Interviewer: The target is an acyl carrier protein from an uncultured Treponema species: MEEKVLEILKSVLEDDSVNTETSQENNSNWDSLRQLNLVVELESEFGVAFEPDEMSSMTSVSKIIELLNSKTTIKCIKGAQIS

The starting nanobody, numbered sequentially along its chain: QVQLQESGGGLVQAGGSLRLSCAASGRTFNLLIMGWFRQAPGKEREFVAAVVWSNGRTYNADSVKGRFTISRDNAKNTVSLQMNSLKPEDTAVYYCAALARKEKPYATDEYWGQGTQVTVSS

Predicted structure:
């Protein structure tokens, strides 16, 4: 998951130096247009849909990975902890 | 290539409404996102609203939420922005923008219109 997220963000931000510490605050290429672009690409790649509140929180690589983990793995087949 | 043409701007009193349109032409089969940005004098360009072309999902900036509605017409490759309850602070040049997918994974080209002036008088 992490590797694919980085691949997507490097392409969207046109910046091969993107890593898990990259955020809107420390990457000037990460503007509103690129934010929308990465949201759409992440939705397509991982088969998820982000809510508006979630999109607003997707402001760093670490937040994006955290959010994707909650949407793709929290639905484990056991189901006891999933709402 | 994609060409974008805005229309519908103008002068309106506060509390009034305007409807902007943006038509995309050229190689439009790869459209991913179309939307609107605006730039007031002396300010940075700011996001207003966008729609995802394939599924019609829309996004709005908090500053226009509830007042502006973006919509699309896939048959005409047109996006429209209905602006209601206009305020003087909405005065800006409004730019249509589009992202189109390239063949490389996750790569896009971005396209911008020439801009249309919206002026809201108090």
């Amino acid at each position: 998951m992490e590797e694919k997220v980085l691949e997507i963000l490097k392409s969207v931000l046109e910046d091969d130096s993107v890593n898990t510490e990259t955020s809107q605050e420390n990457n000037s290429n990460w503007d509103s247009l690129r934010q929308l672009n990465l949201v759409v690409e992440l939705e397509s790649e991982f088969g998820v849909a982000f809510e508006p509140d979630e999109m607003s929180s997707m402001t760093s690589v670490s937040k994006i990975i955290e959010l994707l983990n909650s949407k793709t793995t929290i639905k484990c087949i056991k189901g006891a902890q999933i709402s | 290539q994609v060409q974008l043409q805005e229309s519908g701007g103008g002068l309106v009193q506060a509390g009034g409404s305007l409807r902007l349109s943006c038509a995309a032409s050229g190689r439009t089969f790869n459209l991913l996102i179309m939307g609107w940005f605006r730039q007031a004098p002396g300010k940075e360009r700011e996001f207003v609203a966008a729609v995802v072309w394939s599924n019609g999902r829309t996004y709005n900036a908090d500053s226009v939420k509830g007042r502006f509605t973006i919509s699309r017409d896939n048959a005409k490759n047109t996006v429209s922005l209905q602006m209601n309850s206009l305020k003087p602070e909405d005065t800006a040049v409004y730019y249509c923008a589009a992202l189109a997918r390239k063949e490389k994974p996750y790569a896009t080209d971005e396209y911008w219109g020439q801009g249309t002036q919206v002026t809201v008088s108090s």

Designer: All structures and binding effects here are computed rather than measured, and may be mistaken.

Interviewer: The first mutant combines A107L and E110K in the binder's CDR3. A107 grazes target S11, while E110 packs against target L33 and forms a salt bridge with R34. How does recognition change?

Designer: Predicted recognition is essentially the same, so the baseline stays. The leucine packs against S11 and the lysine pairs with target D31, still touching L33, but binder P105 loses its backbone hydrogen bond to S11. Gains and losses may cancel.

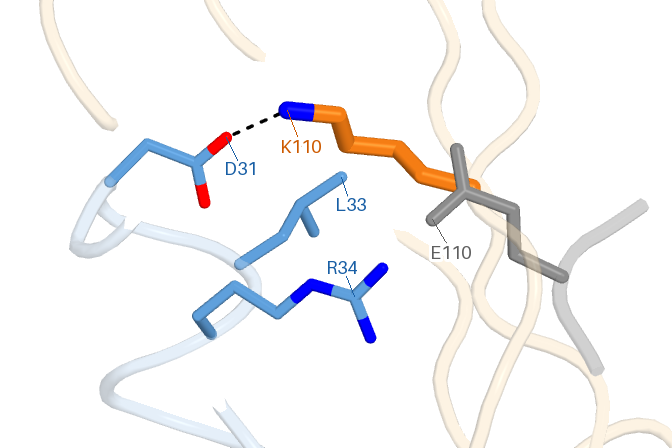
E110K beside target D31, L33 and R34, with the old side chain gray, the new one orange and target residues blue. Dashes in these pictures mark polar contacts in a single prediction; the text goes by what most predictions agree on, which may be fewer bonds.

Interviewer: Y106 in CDR3 lies against target E7, I8 and E41 and hydrogen-bonds to E45. Does Y106N improve or worsen binding?

Designer: It is predicted to worsen it, and no reliable binding pose emerges. Asparagine probably cannot replace the ring's broad surface or reach E45.

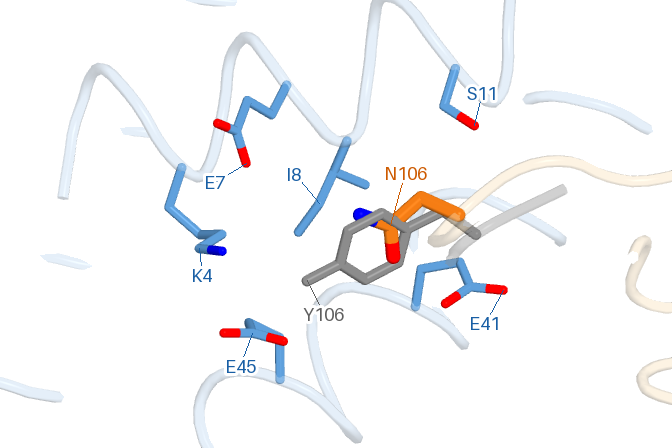
Y106N with target K4, E7, I8, S11, E41 and E45.

Interviewer: L99 in CDR3 nestles against target L33 and N37. What is the expected outcome of L99F?

Designer: Binding is likely to be greatly impaired, and the model cannot place the binder confidently. Both residues are hydrophobic, so I suspect shape: a rigid ring may not fit where branched leucine does.

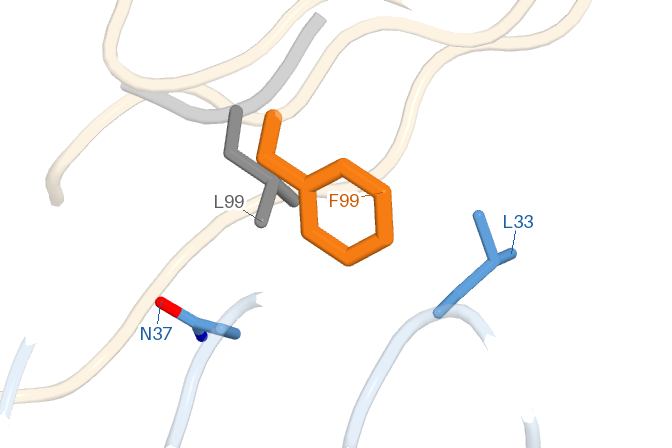
L99F with target L33 and N37.

Interviewer: T108 in CDR3 hydrogen-bonds to target N37. Should T108N bind worse than the baseline?

Designer: No, about the same in the prediction, and it is not kept. Asparagine retains that bond, packs on N37 and also bonds to target E41. Binder A50 and Y59 gain contacts while binder I33 loses target V40, so the rearrangement seems to bring no net benefit.

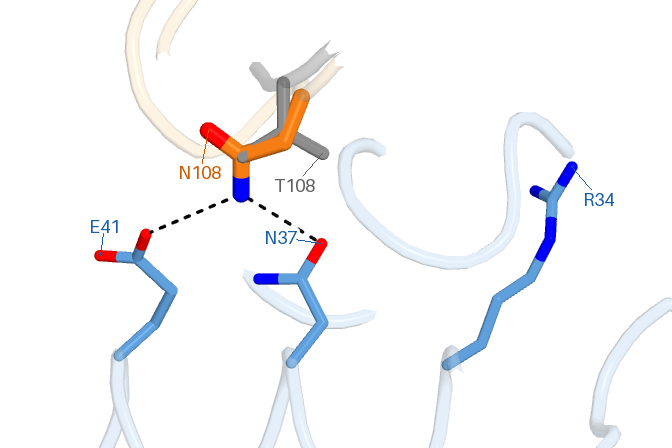
T108N with target R34, N37 and E41.

Interviewer: What about L99Y with Y106N, replacing the leucine against target L33 and N37 and the tyrosine spanning E7, I8, E41 and E45?

Designer: Predicted recognition suffers badly, with no dependable pose. The drop exceeds that for Y106N alone, suggesting that this ring also fits poorly at 99.

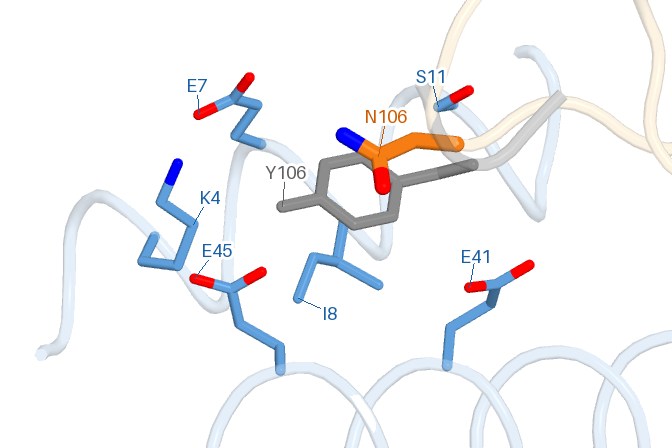
Y106N, with the mutant laid onto the earlier design's pose, beside target K4, E7, I8, S11, E41 and E45.

Interviewer: Binder I33, in CDR1, rests on target L36 and V40. Does I33N help or hurt?

Designer: It hurts predicted binding and leaves the pose uncertain. A polar amide is probably a poor partner for that hydrophobic patch.

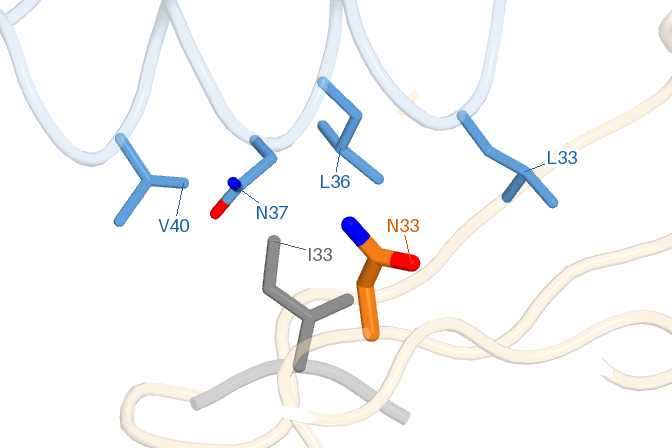
I33N with target L33, L36, N37 and V40.

Interviewer: R101 in CDR3 makes a salt bridge with target E41. What do you expect from R101L?

Designer: Likely comparable binding, so the baseline stands. Leucine only brushes E41, suggesting that the salt bridge contributes little.

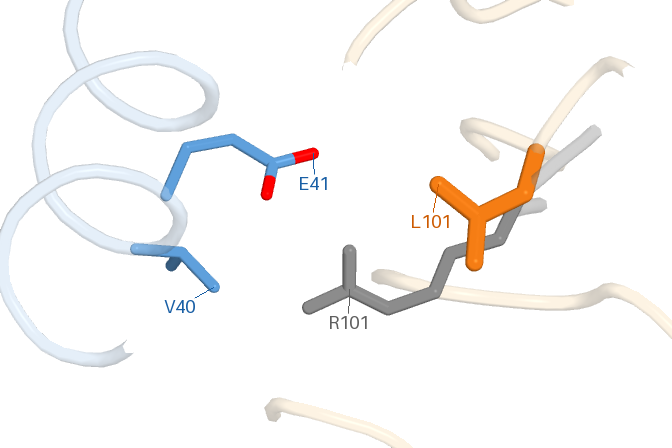
R101L with target V40 and E41.

Interviewer: Would R101H, replacing that same partner of target E41, bind worse?

Designer: No, it is modelled as about equal, and arginine stays. Histidine hydrogen-bonds to E41. With three quite different side chains faring alike, this position appears tolerant.

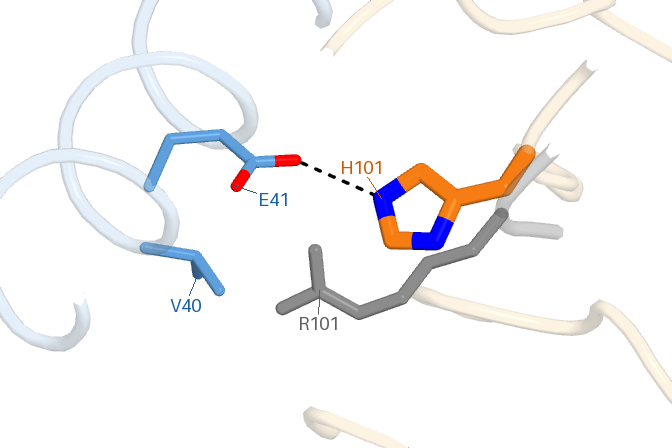
R101H with target V40 and E41.

Interviewer: R57 in CDR2 pairs with target E43 and hydrogen-bonds to the backbone of target F50, while T108 bonds to target N37. How do R57Y and T108A together affect recognition?

Designer: It looks essentially unchanged in the prediction, and neither is kept. Tyrosine just skims target F50 and M55, and the alanine's backbone bonds to target R34. The original polar links seem dispensable, though the substitutions could offset each other.

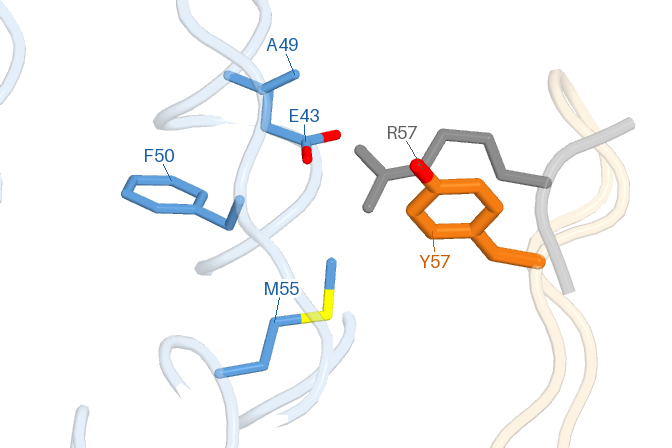
R57Y with target E43, A49, F50 and M55.

Interviewer: Does E110G, removing the side chain that touches target L33 and pairs with R34, improve or worsen binding?

Designer: It improves predicted binding and becomes the baseline. Glycine hardly touches either residue, but binder F37 and A50 gain packing on target L36, and binder F47 on target M55. Losing a long side chain, which the earlier lysine did not achieve, may let that hydrophobic face settle closer.

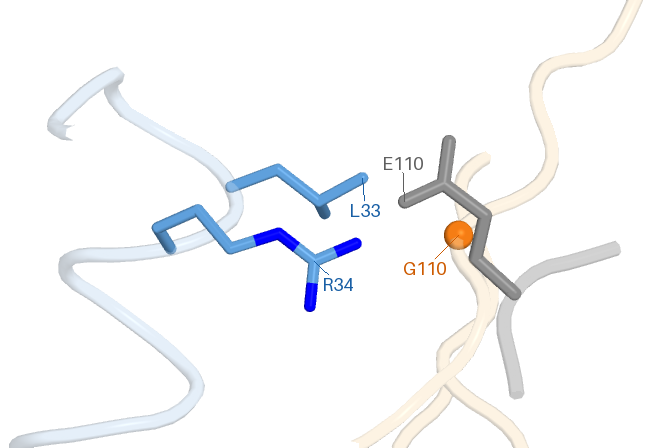
E110G with target L33 and R34.

Interviewer: Y111 in CDR3 makes only glancing contact with target L33. What is expected of Y111F?

Designer: Binding is likely comparable, so tyrosine remains. Phenylalanine makes no lasting target contact, and the hydroxyl appears unimportant.

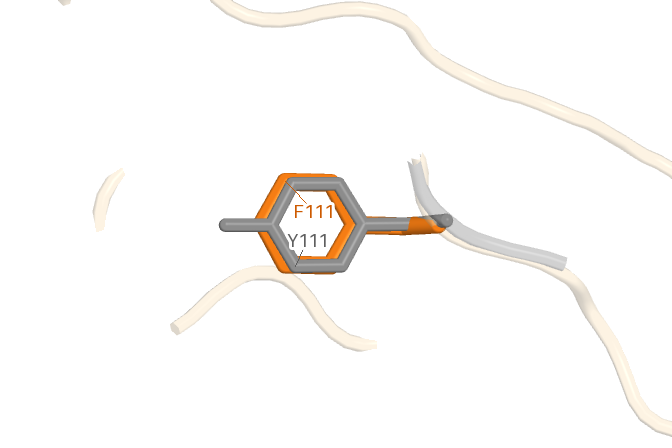
Y111F, with no target residue close enough to be drawn.

Interviewer: Binder I33 sits on target L36 and V40, and K104 in CDR3 has no stable target contact. Should I33V with K104R bind worse?

Designer: No, it is predicted to bind better, and both join E110G in the baseline. Valine keeps L36, while binder L32 packs on V40 and binder L99 gains L36. Arginine packs against and hydrogen-bonds to target S11, and forms a salt bridge with D16. Its broad charged tip plausibly suits that polar site, and valine, unlike asparagine, keeps 33 hydrophobic. Neither substitution is isolated, so I cannot divide the credit.

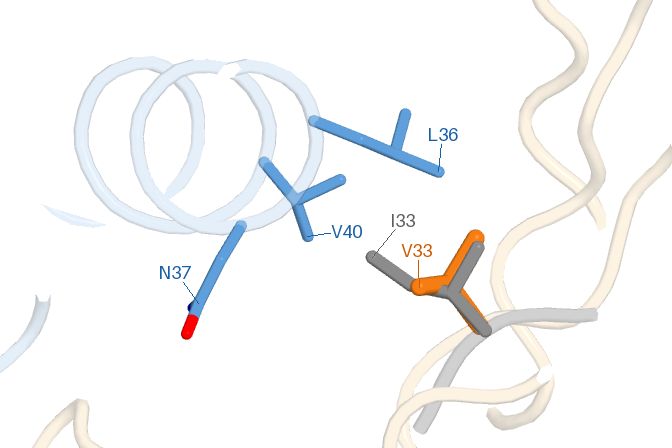
I33V with target L36, N37 and V40.

Interviewer: Binder A107 now lightly touches target S11, E14 and N37. What does A107S do to recognition?

Designer: Predicted recognition is much the same, and alanine stays. Serine hydrogen-bonds with S11 and E14, but those bonds may merely replace ones to water.

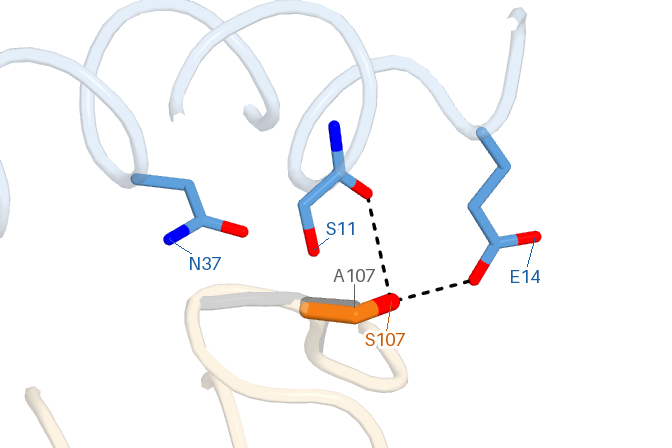
A107S with target S11, E14 and N37.

Interviewer: Binder L32, in CDR1, packs against target V40, and A100 in CDR3 has no consistent target contact. Do L32H and A100V together help or hurt?

Designer: They help predicted binding, and both are carried forward. Histidine hydrogen-bonds to target N37 and E41, while valine still has no steady contact. Binder R57 and T108 lose their bonds to target F50 and R34, and binder Y106 leaves target E7. Histidine may suit the polar rim of the hydrophobic patch, but valine could also shape the loop, so the gain belongs to the pair.

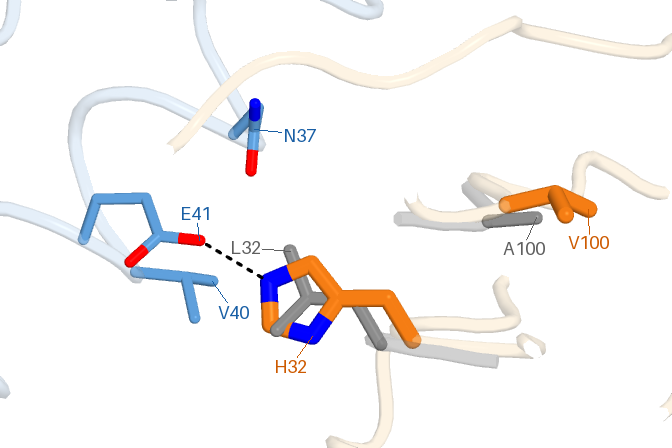
L32H and A100V with target N37, V40 and E41.

Interviewer: Y59 in CDR2 now covers target V40, E43 and M55, also hydrogen-bonding to E43. Binder L99 contacts target L33, L36 and N37. What is the expected outcome of Y59V with L99H?

Designer: Binding is likely far weaker, with no trustworthy pose, so the baseline holds. Valine probably cannot span the tyrosine's site, and histidine puts another ring at 99. Either or both could be responsible.

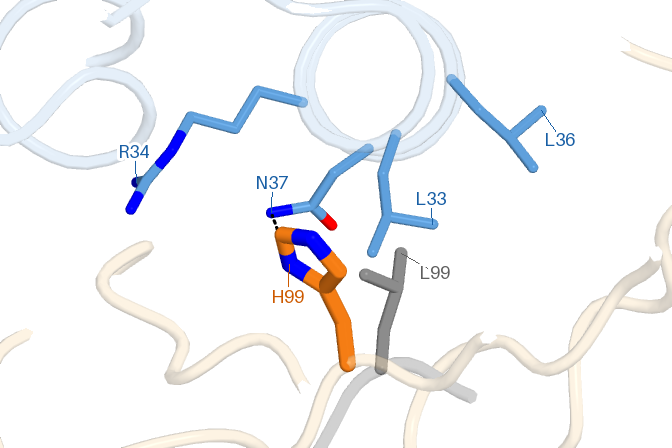
L99H with target L33, R34, L36 and N37.

Interviewer: Binder Y106 now packs against target I8, S11 and E41, bonding to E45 and, through its backbone, N37. L99 still meets target L33, L36 and N37. Should Y106I with L99F bind worse?

Designer: Yes, far worse by prediction, and neither is kept. Isoleucine only skirts target S11, V12 and E41, and binder R104 loses its hold on S11 and D16, although binder D62 gains contact with target P52. CDR3 seems to lose its anchor. Phenylalanine keeps leucine's partners, so its contacts do not explain the harm predicted earlier for L99F alone.

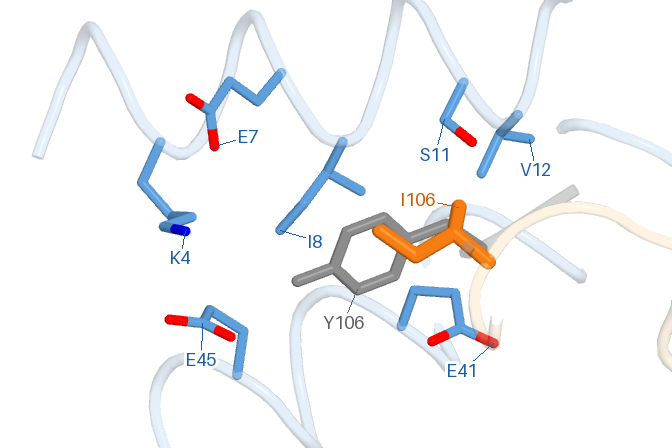
Y106I with target K4, E7, I8, S11, V12, E41 and E45.

Interviewer: Which design comes out best?

Designer: The one carrying L32H, I33V, A100V, K104R and E110G. It is predicted to bind far better than the start, with moderate confidence in its interface.

Its sequence: QVQLQESGGGLVQAGGSLRLSCAASGRTFNLHVMGWFRQAPGKEREFVAAVVWSNGRTYNADSVKGRFTISRDNAKNTVSLQMNSLKPEDTAVYYCAALVRKERPYATDGYWGQGTQVTVSS

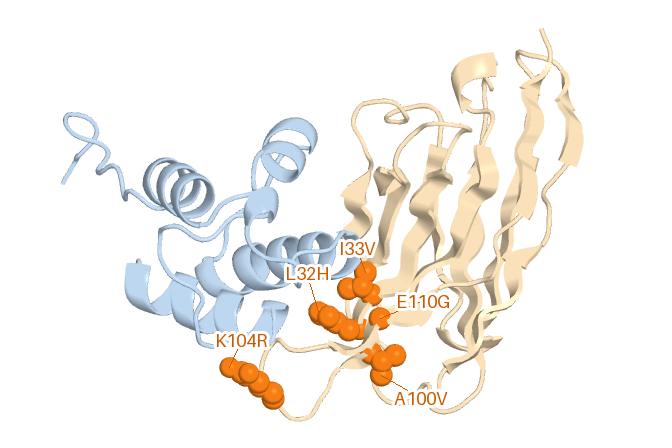
The whole final complex, with the target pale blue, the binder pale orange and side chains that differ from the start as orange spheres.

Interviewer: What does this target want from a binder?

Designer: The predictions favor hydrophobic cover over target L33, L36, V40 and M55, supplied by binder V33, F37, F47, A50, V52, Y59 and L99. They favor leucine at binder position 99, a branched hydrophobic residue at 33, and tyrosine at 106, reaching from target I8 to E45. Glycine at 110 appears to let the surfaces fit more closely.

Around that core, they favor binder H32 facing target N37 and E41, and binder R104 facing target S11 and D16, though each improved only alongside another substitution. Binder positions 57, 101, 107, 108 and 111 tolerate the changes tried, and an extra hydrogen bond is no guarantee of a gain. The predictions argue against rings at 99, asparagine at 33 and smaller side chains at 106.